The binder covers a broad surface of acyl-homoserine-lactone synthase from Pseudomonas: the strand at the enzyme's N-terminus, a neighbouring helix, and loops and short helices near the C-terminus.

Target sequence: MHCFEYTCFTEMDQAARESLGRFRHAVFIQRLGWEVAGTQRDQGLEFDQFDGAHTHYVIARDPDGAIVGCTRLLPTTQPYLLGEVFPHLCEQAPASNPATWEISRYAATSTDPQLGIALFKATIRLARAMGASDVVAVTNCALERYFKQHGVTFSRLGTPVSQEHQRLVSLKFPADQFSTFPHSLLARAAAWPARPQYLVPAC

Starting minibinder, 76 residues: MKRLRLKLVEDEDEEVEDLAFSIALAAAMYFNDNLKEYSPKYYELKVKINDELYFDLDVYIDKNGDTTVIIVPKRR

In silico complex, binder last:
């Protein structure tokens, strides 16, 4: 059973924030060796300047409620990672509009080989629900191959750059590629009844 | 946005799982957008795809407005 929790920074209490920060620290600081400004490494928490009032998260949990994956989703109408830190990965100026969102801090444990792609799809669906036409990301060429192998549609925003023993690349994903249930059917079901109803997808 | 929790009973067909999560998110967002008061509520919904496939949805809304959708694929 896959369990995805959709939340934002402002809706999380301190315990929830610490739980996420410890998971991110374990993956990005301890396992991957990242040095990121704004981390609380002495406290075992990983957060940066983009974790705040406009930040959304998708959290994957196992049946016991433990975090087994996470993503971060940021609007491009506010400062975001690609736009502020990695604009050199883009041939054109990074987007800044309500229809473009950014995914970052993508991690999943390897206990379920399908968790990573399921979590990615869940995050793209959230971006679409928030009004996105496109989702952008900074990633590496290994993850780019992973997305291609899974049939994910994307384009590069610039040429890969070798940096810190990685080949970094910026990608753009059409936000509607995993949304198979039209919003129009939900609007027609505005009175979601207490009794069963049948809905037929328009597409 | 209140906390949304989506739970899928697993299916062998990846397309069925993708569709289930798309429906569950859409349902959760609908209730979140149309929530007028924070009181515990429960809904049972069915979504028919075709003559051979439908989904059962259980929707739980707690006193804080947090919404949980459990979605189960059903075949005839």
């Amino acid at each position: 059973m896959h369990c995805f929790e959709y939340t934002c920074f402002t809706e999380m209490d301190q315990a929830a924030r610490e739980s996420l920060g410890r998971f991110r620290h374990a993956v990005f600081i301890q396992r991957l060796g990242w040095e990121v400004a704004g981390t609380q490494r002495d406290q075992g928490l990983e957060f940066d300047q983009f974790d705040g009032a406009h930040t959304h998260y998708v959290i994957a949990r196992d049946p016991d409620g433990a975090i087994v994956g996470c993503t971060r989703l940021l609007p491009t109408t506010q400062p975001y990672l690609l736009g502020e830190v990695f604009p050199h990965l883009c041939e054109q100026a990074p987007a800044s509009n309500p229809a473009t969102w950014e995914i970052s801090r993508y991690a999943a444990t390897s206990t379920d080989p399908q968790l990573g792609i399921a979590l990615f799809k869940a995050t793209i669906r959230l971006a679409r629900a928030m009004g996105a036409s496109d989702v952008v990301a900074v990633t590496n060429c290994a993850l780019e191959r992973y997305f291609k192998q899974h049939g994910v549609t994307f384009s590069r925003l610039g040429t890969p750059v070798s940096q810190e023993h990685q080949r970094l690349v910026s990608l753009k994903f059409p936000a509607d590629q995993f949304s198979t249930f039209p919003h129009s059917l939900l609007a027609r079901a505005a009175a979601w009844p207490a009794r069963p109803q049948y809905l037929v997808p328009a597409c | 946005m209140k906390r949304l929790r989506l739970k899928l009973v697993e299916d062998e067909d990846e397309e069925v799982e993708d569709l289930a999560f798309s429906i569950a998110l859409a349902a959760a967002m609908y209730f979140n957008d149309n929530l007028k008061e924070y009181s515990p509520k429960y809904y049972e919904l069915k979504v028919k795809i075709n003559d051979e496939l439908y989904f059962d949805l259980d929707v739980y809304i707690d006193k804080n407005g947090d919404t949980t959708v459990i979605i189960v694929p059903k075949r005839r």

All structures and outcomes here are computed from predicted interfaces, not measured. Each candidate makes replacements in the template, meaning the best binder so far, and is compared with it.

## Candidate 1

Do threonine in place of Ile23 and tyrosine in place of Leu45 strengthen binding?

Prediction: No, binding weakens, so the template stays.

In the binder's helix, Ile23 rests against target Phe181, whereas threonine meets Leu185 instead. On the second strand, Leu45 touches target Trp192 and Pro193, but tyrosine keeps only Trp192. Binder Val47 also loses Phe181. Poorer nonpolar coverage is a plausible cause, though either replacement could be responsible.

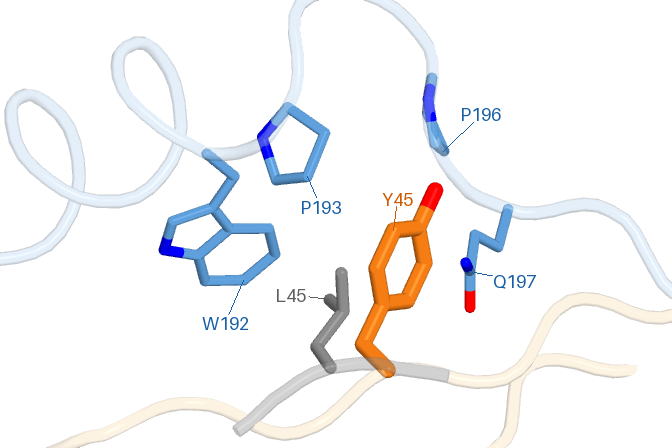
Tyrosine in place of Leu45 near target Trp192 and Pro193, with the old side chain gray, the new one orange and target residues blue. The close-ups each come from a single predicted structure, whose polar contacts are dashed; a bond that most other predictions lack is treated as absent in the text.

## Candidate 2

Would tryptophan in place of Asp18, with valine in place of Phe21, give us a better binder?

Prediction: No, a far worse one, which we set aside.

The template's Asp18 forms salt bridges with target Lys121 and Arg125, while its Phe21 lies against target His2 and Phe4. The candidate has no reliable bound structure. Losing a charge and an aromatic ring together may be too costly.

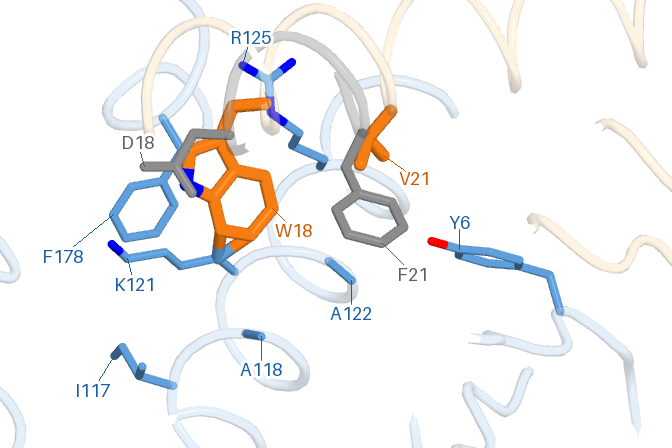
Tryptophan in place of Asp18 and valine in place of Phe21, with target Tyr6, Lys121 and Arg125.

## Candidate 3

With tyrosine in place of Leu6 and glutamine in place of Arg76, would binding suffer?

Prediction: Yes, severely. Neither is kept.

Binder Leu6, on the first strand, hydrogen-bonds backbone to backbone with target Phe4 and touches target Tyr6. Binder Arg76 has no lasting contact. The candidate cannot be placed with confidence; a bulky ring might crowd the paired strands, but that is inference.

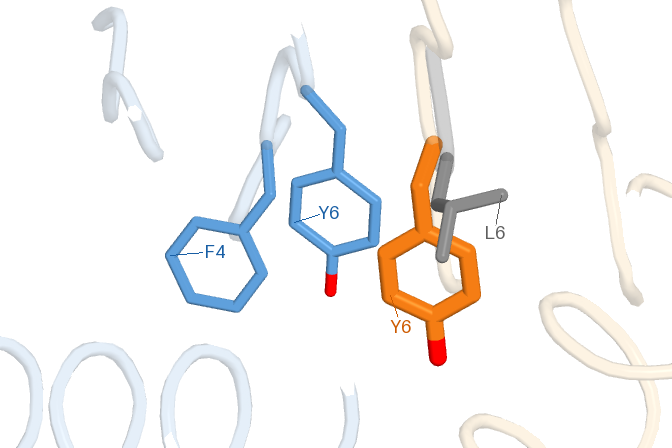
Tyrosine in place of Leu6, beside target Phe4 and Tyr6.

## Candidate 4

Is the version with valine in place of Glu14 a better binder than the template?

Prediction: No, it is much poorer and is dropped.

Glu14, in the binder's helix, forms a salt bridge with target Lys121. With valine, no dependable complex emerges. This lone replacement clearly matters in this template, but without a structure we cannot say that the missing charge is the reason.

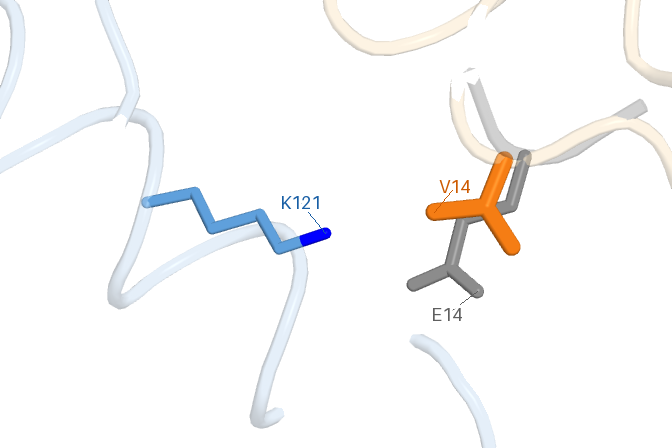
Valine in place of Glu14, laid onto the template's pose near target Lys121.

## Candidate 5

What do isoleucine in place of Glu10 and valine in place of Leu57 do to binding?

Prediction: They impair it greatly, and the template stands.

Binder Glu10, in a loop, touches target Met1 and hydrogen-bonds to its backbone, a bond no isoleucine side chain can make. Binder Leu57 has no regular target partner, though it might support the fold. The candidate's position is uncertain, leaving both explanations open.

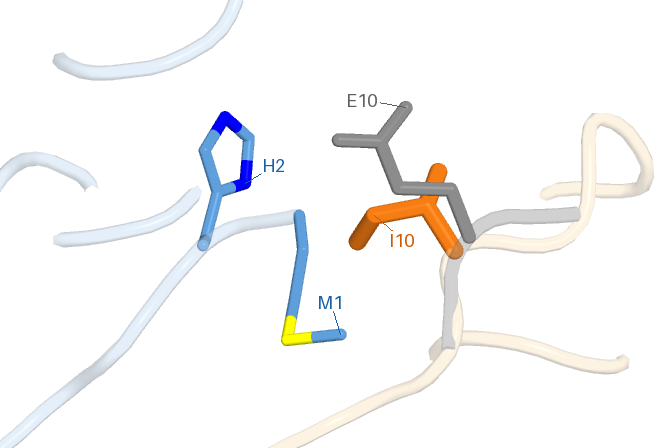
Isoleucine in place of Glu10, near target Met1 and His2.

## Candidate 6

Do lysine in place of Arg3 and tyrosine in place of Phe31 make the binder less effective?

Prediction: No, more effective. This becomes the template.

Lysine preserves arginine's salt bridge to target Glu5. Tyrosine, in the helix, keeps phenylalanine's contact with target Trp192, and its hydroxyl allows a hydrogen bond to the backbone of Pro193. Binder Leu57 also reaches Trp192. The added bond may help, but the replacements are not tested separately.

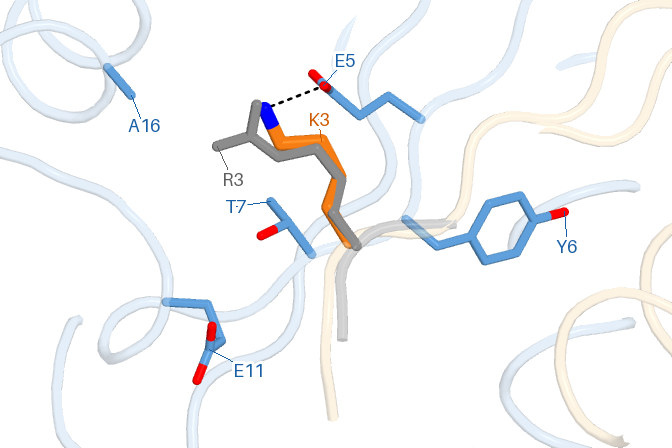
Lysine in place of Arg3, near target Glu5, Thr7 and Glu11.

## Candidate 7

Do valine in place of Leu8 and glutamate in place of Ser22 bring stronger binding?

Prediction: Yes, stronger binding results, and both carry forward.

Valine retains the strand's backbone bond to target His2. In the helix, Ser22 hydrogen-bonds to target Arg125; the longer glutamate lies along the Ser179–Phe181 loop, bonding to the backbones of Thr180 and Phe181 and to the Thr180 side chain. A carboxylate suits such hydrogen-bond donors, making glutamate the likelier contributor.

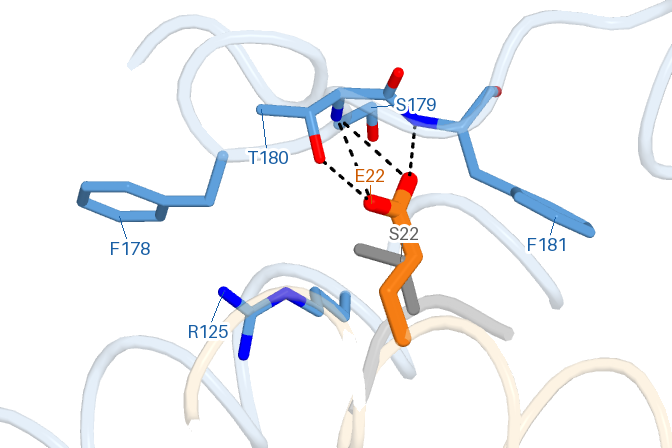
Glutamate in place of Ser22, with target Arg125, Ser179, Thr180 and Phe181.

## Candidate 8

Would arginine in place of Lys3, with valine in place of Leu6, give us a better binder?

Prediction: No, an equivalent one. We keep the template.

Arginine holds the salt bridge to target Glu5, though it loses Thr7. Valine, like leucine, bonds to the backbone of target Phe4 and touches target Tyr6. The main contacts survive, consistent with the tie.

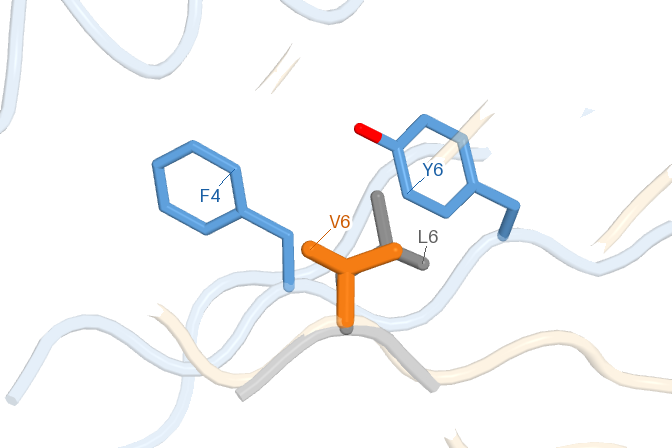
Valine in place of Leu6, beside target Phe4 and Tyr6.

## Candidate 9

With valine in place of Leu6 and histidine in place of Tyr42, would binding suffer?

Prediction: No, it would improve, giving us a new template.

Valine again preserves leucine's contacts. On the second strand, Tyr42 leans on target Tyr198, whereas histidine finds no stable partner. These contacts do not explain the gain, and since valine has a different companion in candidate 8, we cannot simply credit histidine.

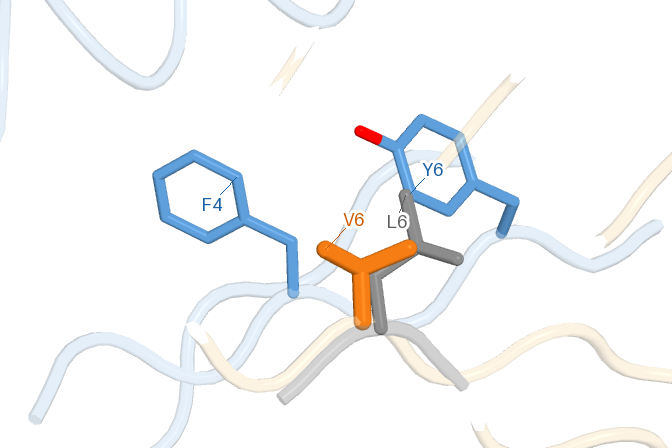
Valine in place of Leu6, with target Phe4 and Tyr6.

## Candidate 10

Is the version with isoleucine in place of Met1 and isoleucine in place of Tyr30 a better binder?

Prediction: No, it is on par and is not adopted.

Binder Met1 touches target Tyr6 and Thr7; isoleucine only grazes Glu11. In the helix, Tyr30 contacts target Ala190 and Ala191 and bonds to the Ala190 backbone, while isoleucine settles against His183, Leu186 and Ala187. The new packing may offset the losses.

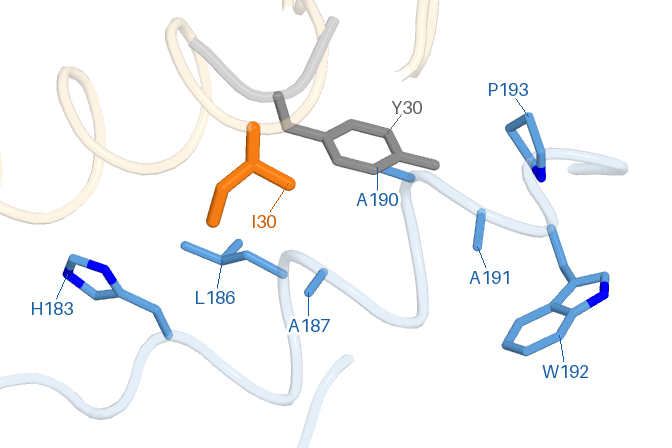
Isoleucine in place of Tyr30, among target His183, Leu186, Ala187 and Ala190.

## Candidate 11

What do threonine in place of Asp18 and valine in place of Tyr54 do to binding?

Prediction: They impair it sharply, so both are discarded.

Binder Asp18 pairs with target Lys121; neutral threonine merely brushes Arg125, Phe178 and Thr180. Neither residue at binder position 54 holds a target contact. Together with candidate 2, this suggests that position 18 needs its charge, although both candidates carry another replacement.

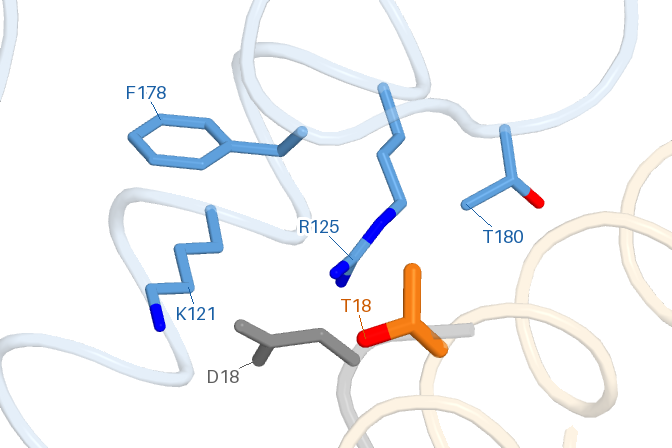
Threonine in place of Asp18, near target Lys121, Arg125, Phe178 and Thr180.

## Candidate 12

Do histidine in place of Lys2 and glutamine in place of Glu22 make the binder less effective?

Prediction: Yes, far less effective. The template is unchanged.

Binder Lys2 forms a salt bridge with target Glu11, which histidine scarcely reaches. Glutamine keeps glutamate's hydrogen bonds to target Thr180 and Phe181 but fits less closely against them, and lacks a negative charge beside Arg125. Either lost charge could matter.

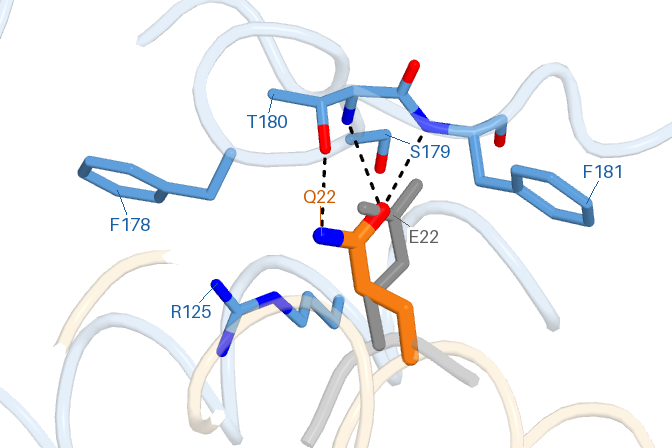
Glutamine in place of Glu22, with target Arg125, Ser179, Thr180 and Phe181.

## Candidate 13

Do isoleucine in place of Glu14 and threonine in place of Lys48 strengthen binding?

Prediction: No, binding matches the template, which we retain.

Here binder Glu14 hydrogen-bonds to target Gln114, which isoleucine only skims. On the second strand, Lys48 has a faint contact with target Val200 that threonine lacks. Compare candidate 4: a similar nonpolar residue is now tolerated, so the role of position 14 seems to depend on the rest of the binder.

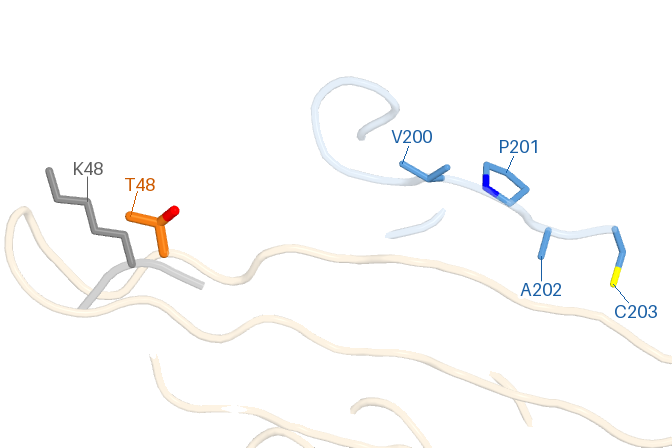
Threonine in place of Lys48, near target Val200 and Pro201.

## Candidate 14

Would valine in place of Ala26, with threonine in place of Glu44, give us a better binder?

Prediction: No, a comparable one, so neither carries forward.

In the helix, Ala26 hardly reaches target Leu186, while the larger valine meets both Leu186 and His183. On the second strand, threonine gives up glutamate's slight contact with target Gln197. Extra packing need not bring a net gain.

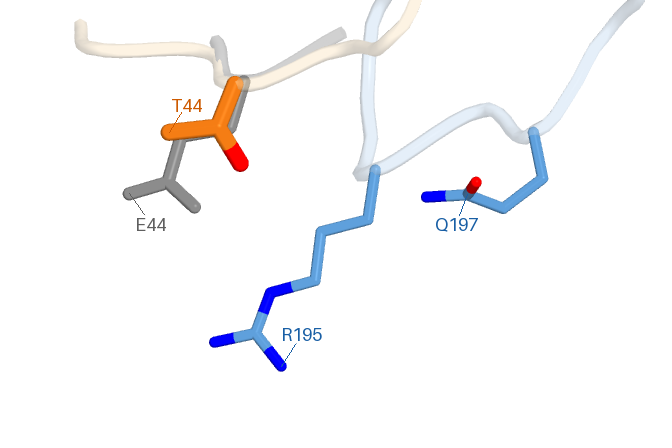
Threonine in place of Glu44, near target Arg195 and Gln197.

## Candidate 15

With histidine in place of Phe21, would binding suffer?

Prediction: No, it would improve. The template takes on histidine.

Like phenylalanine, histidine sets a flat ring against target His2 and Phe4, but it also hydrogen-bonds to His2. Binder Glu10 shifts its own bond from target His2 to the backbone of target Met1. This lone replacement earns the credit, probably by adding polar bonding while preserving ring contact.

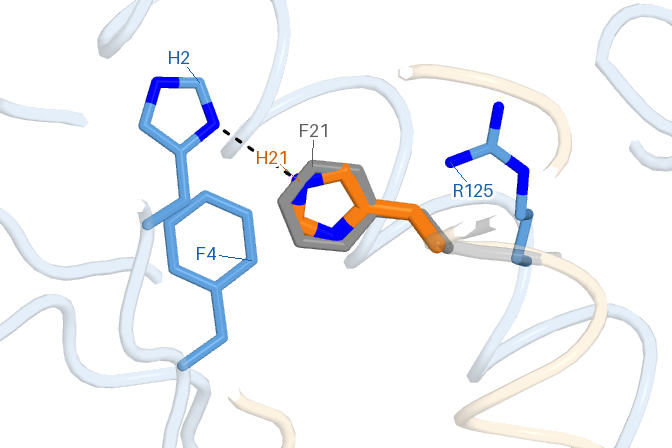
Histidine in place of Phe21, with target His2, Phe4 and Arg125.

## Candidate 16

Is the version with arginine in place of Lys3 and tryptophan in place of Tyr43 a better binder?

Prediction: No, the two are level, and the template remains.

Either basic residue pairs with target Glu5. On the second strand, Tyr43 touches target Pro196, while tryptophan touches Ala194. One nonpolar contact apparently substitutes for another.

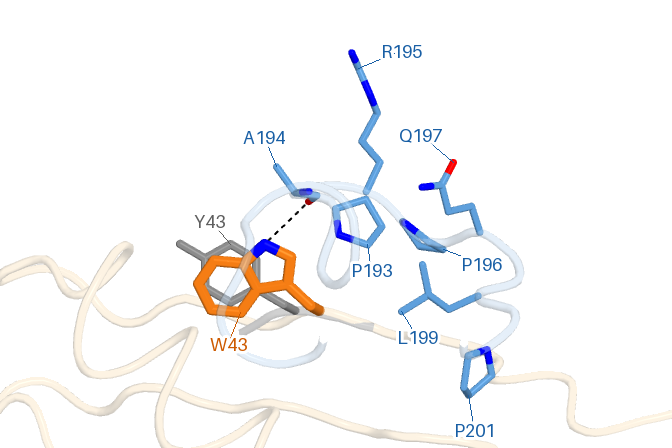
Tryptophan in place of Tyr43, near target Ala194 and Pro196.

## Candidate 17

What do phenylalanine in place of Leu4 and arginine in place of Lys7 do to binding?

Prediction: They leave it about the same and are not kept.

Along the first strand, phenylalanine preserves leucine's backbone bond and packing with target Tyr6, and arginine preserves lysine's contacts with target Met1 and Cys3. Binder Lys2 and Lys3 lose their salt bridges without a net penalty, so these may not be indispensable.

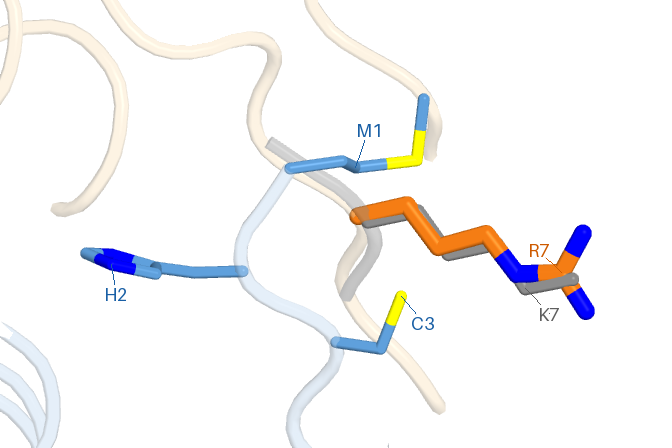
Arginine in place of Lys7, beside target Met1, His2 and Cys3.

## What the target wants

The best design is candidate 15, predicted to bind far better than the start, with a confidently modelled interface. It carries Lys3, Val6, Val8, His21, Glu22, Tyr31 and His42.

Final sequence: MKKLRVKVVEDEDEEVEDLAHEIALAAAMYYNDNLKEYSPKHYELKVKINDELYFDLDVYIDKNGDTTVIIVPKRR

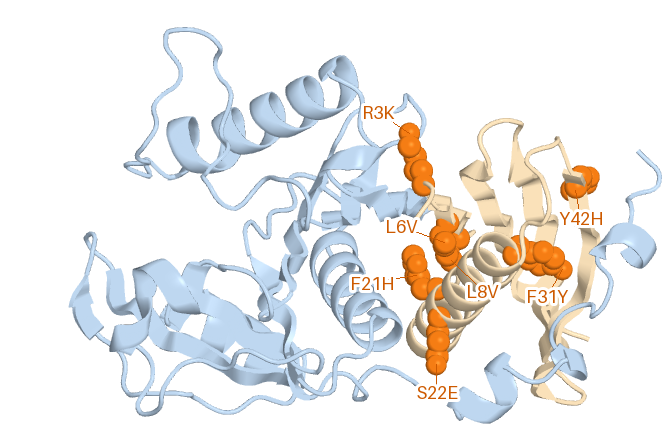
The final complex, with the target pale blue, the binder pale orange and side chains that differ from the start as orange spheres.

The predictions favor a binder strand whose positions 4, 6 and 8 pair with the backbone of target Tyr6, Phe4 and His2. Position 6 suits a compact aliphatic residue, and basic residues at 2 and 3 complement target Glu11 and Glu5.

In the helix, they favor aspartate at 18 for target Lys121, histidine at 21 for target His2 and Phe4, and glutamate at 22 for the Thr180 loop. Nonpolar binder residues Ile23 and Leu45 cover target Phe181 and Trp192, respectively.

They argue against removing the acids at binder positions 10, 18 and 22, a bulky ring at 6, and polar side chains at 23 and 45, although all this evidence comes from paired replacements. Glu14 is safer kept, since its computed importance varies with context.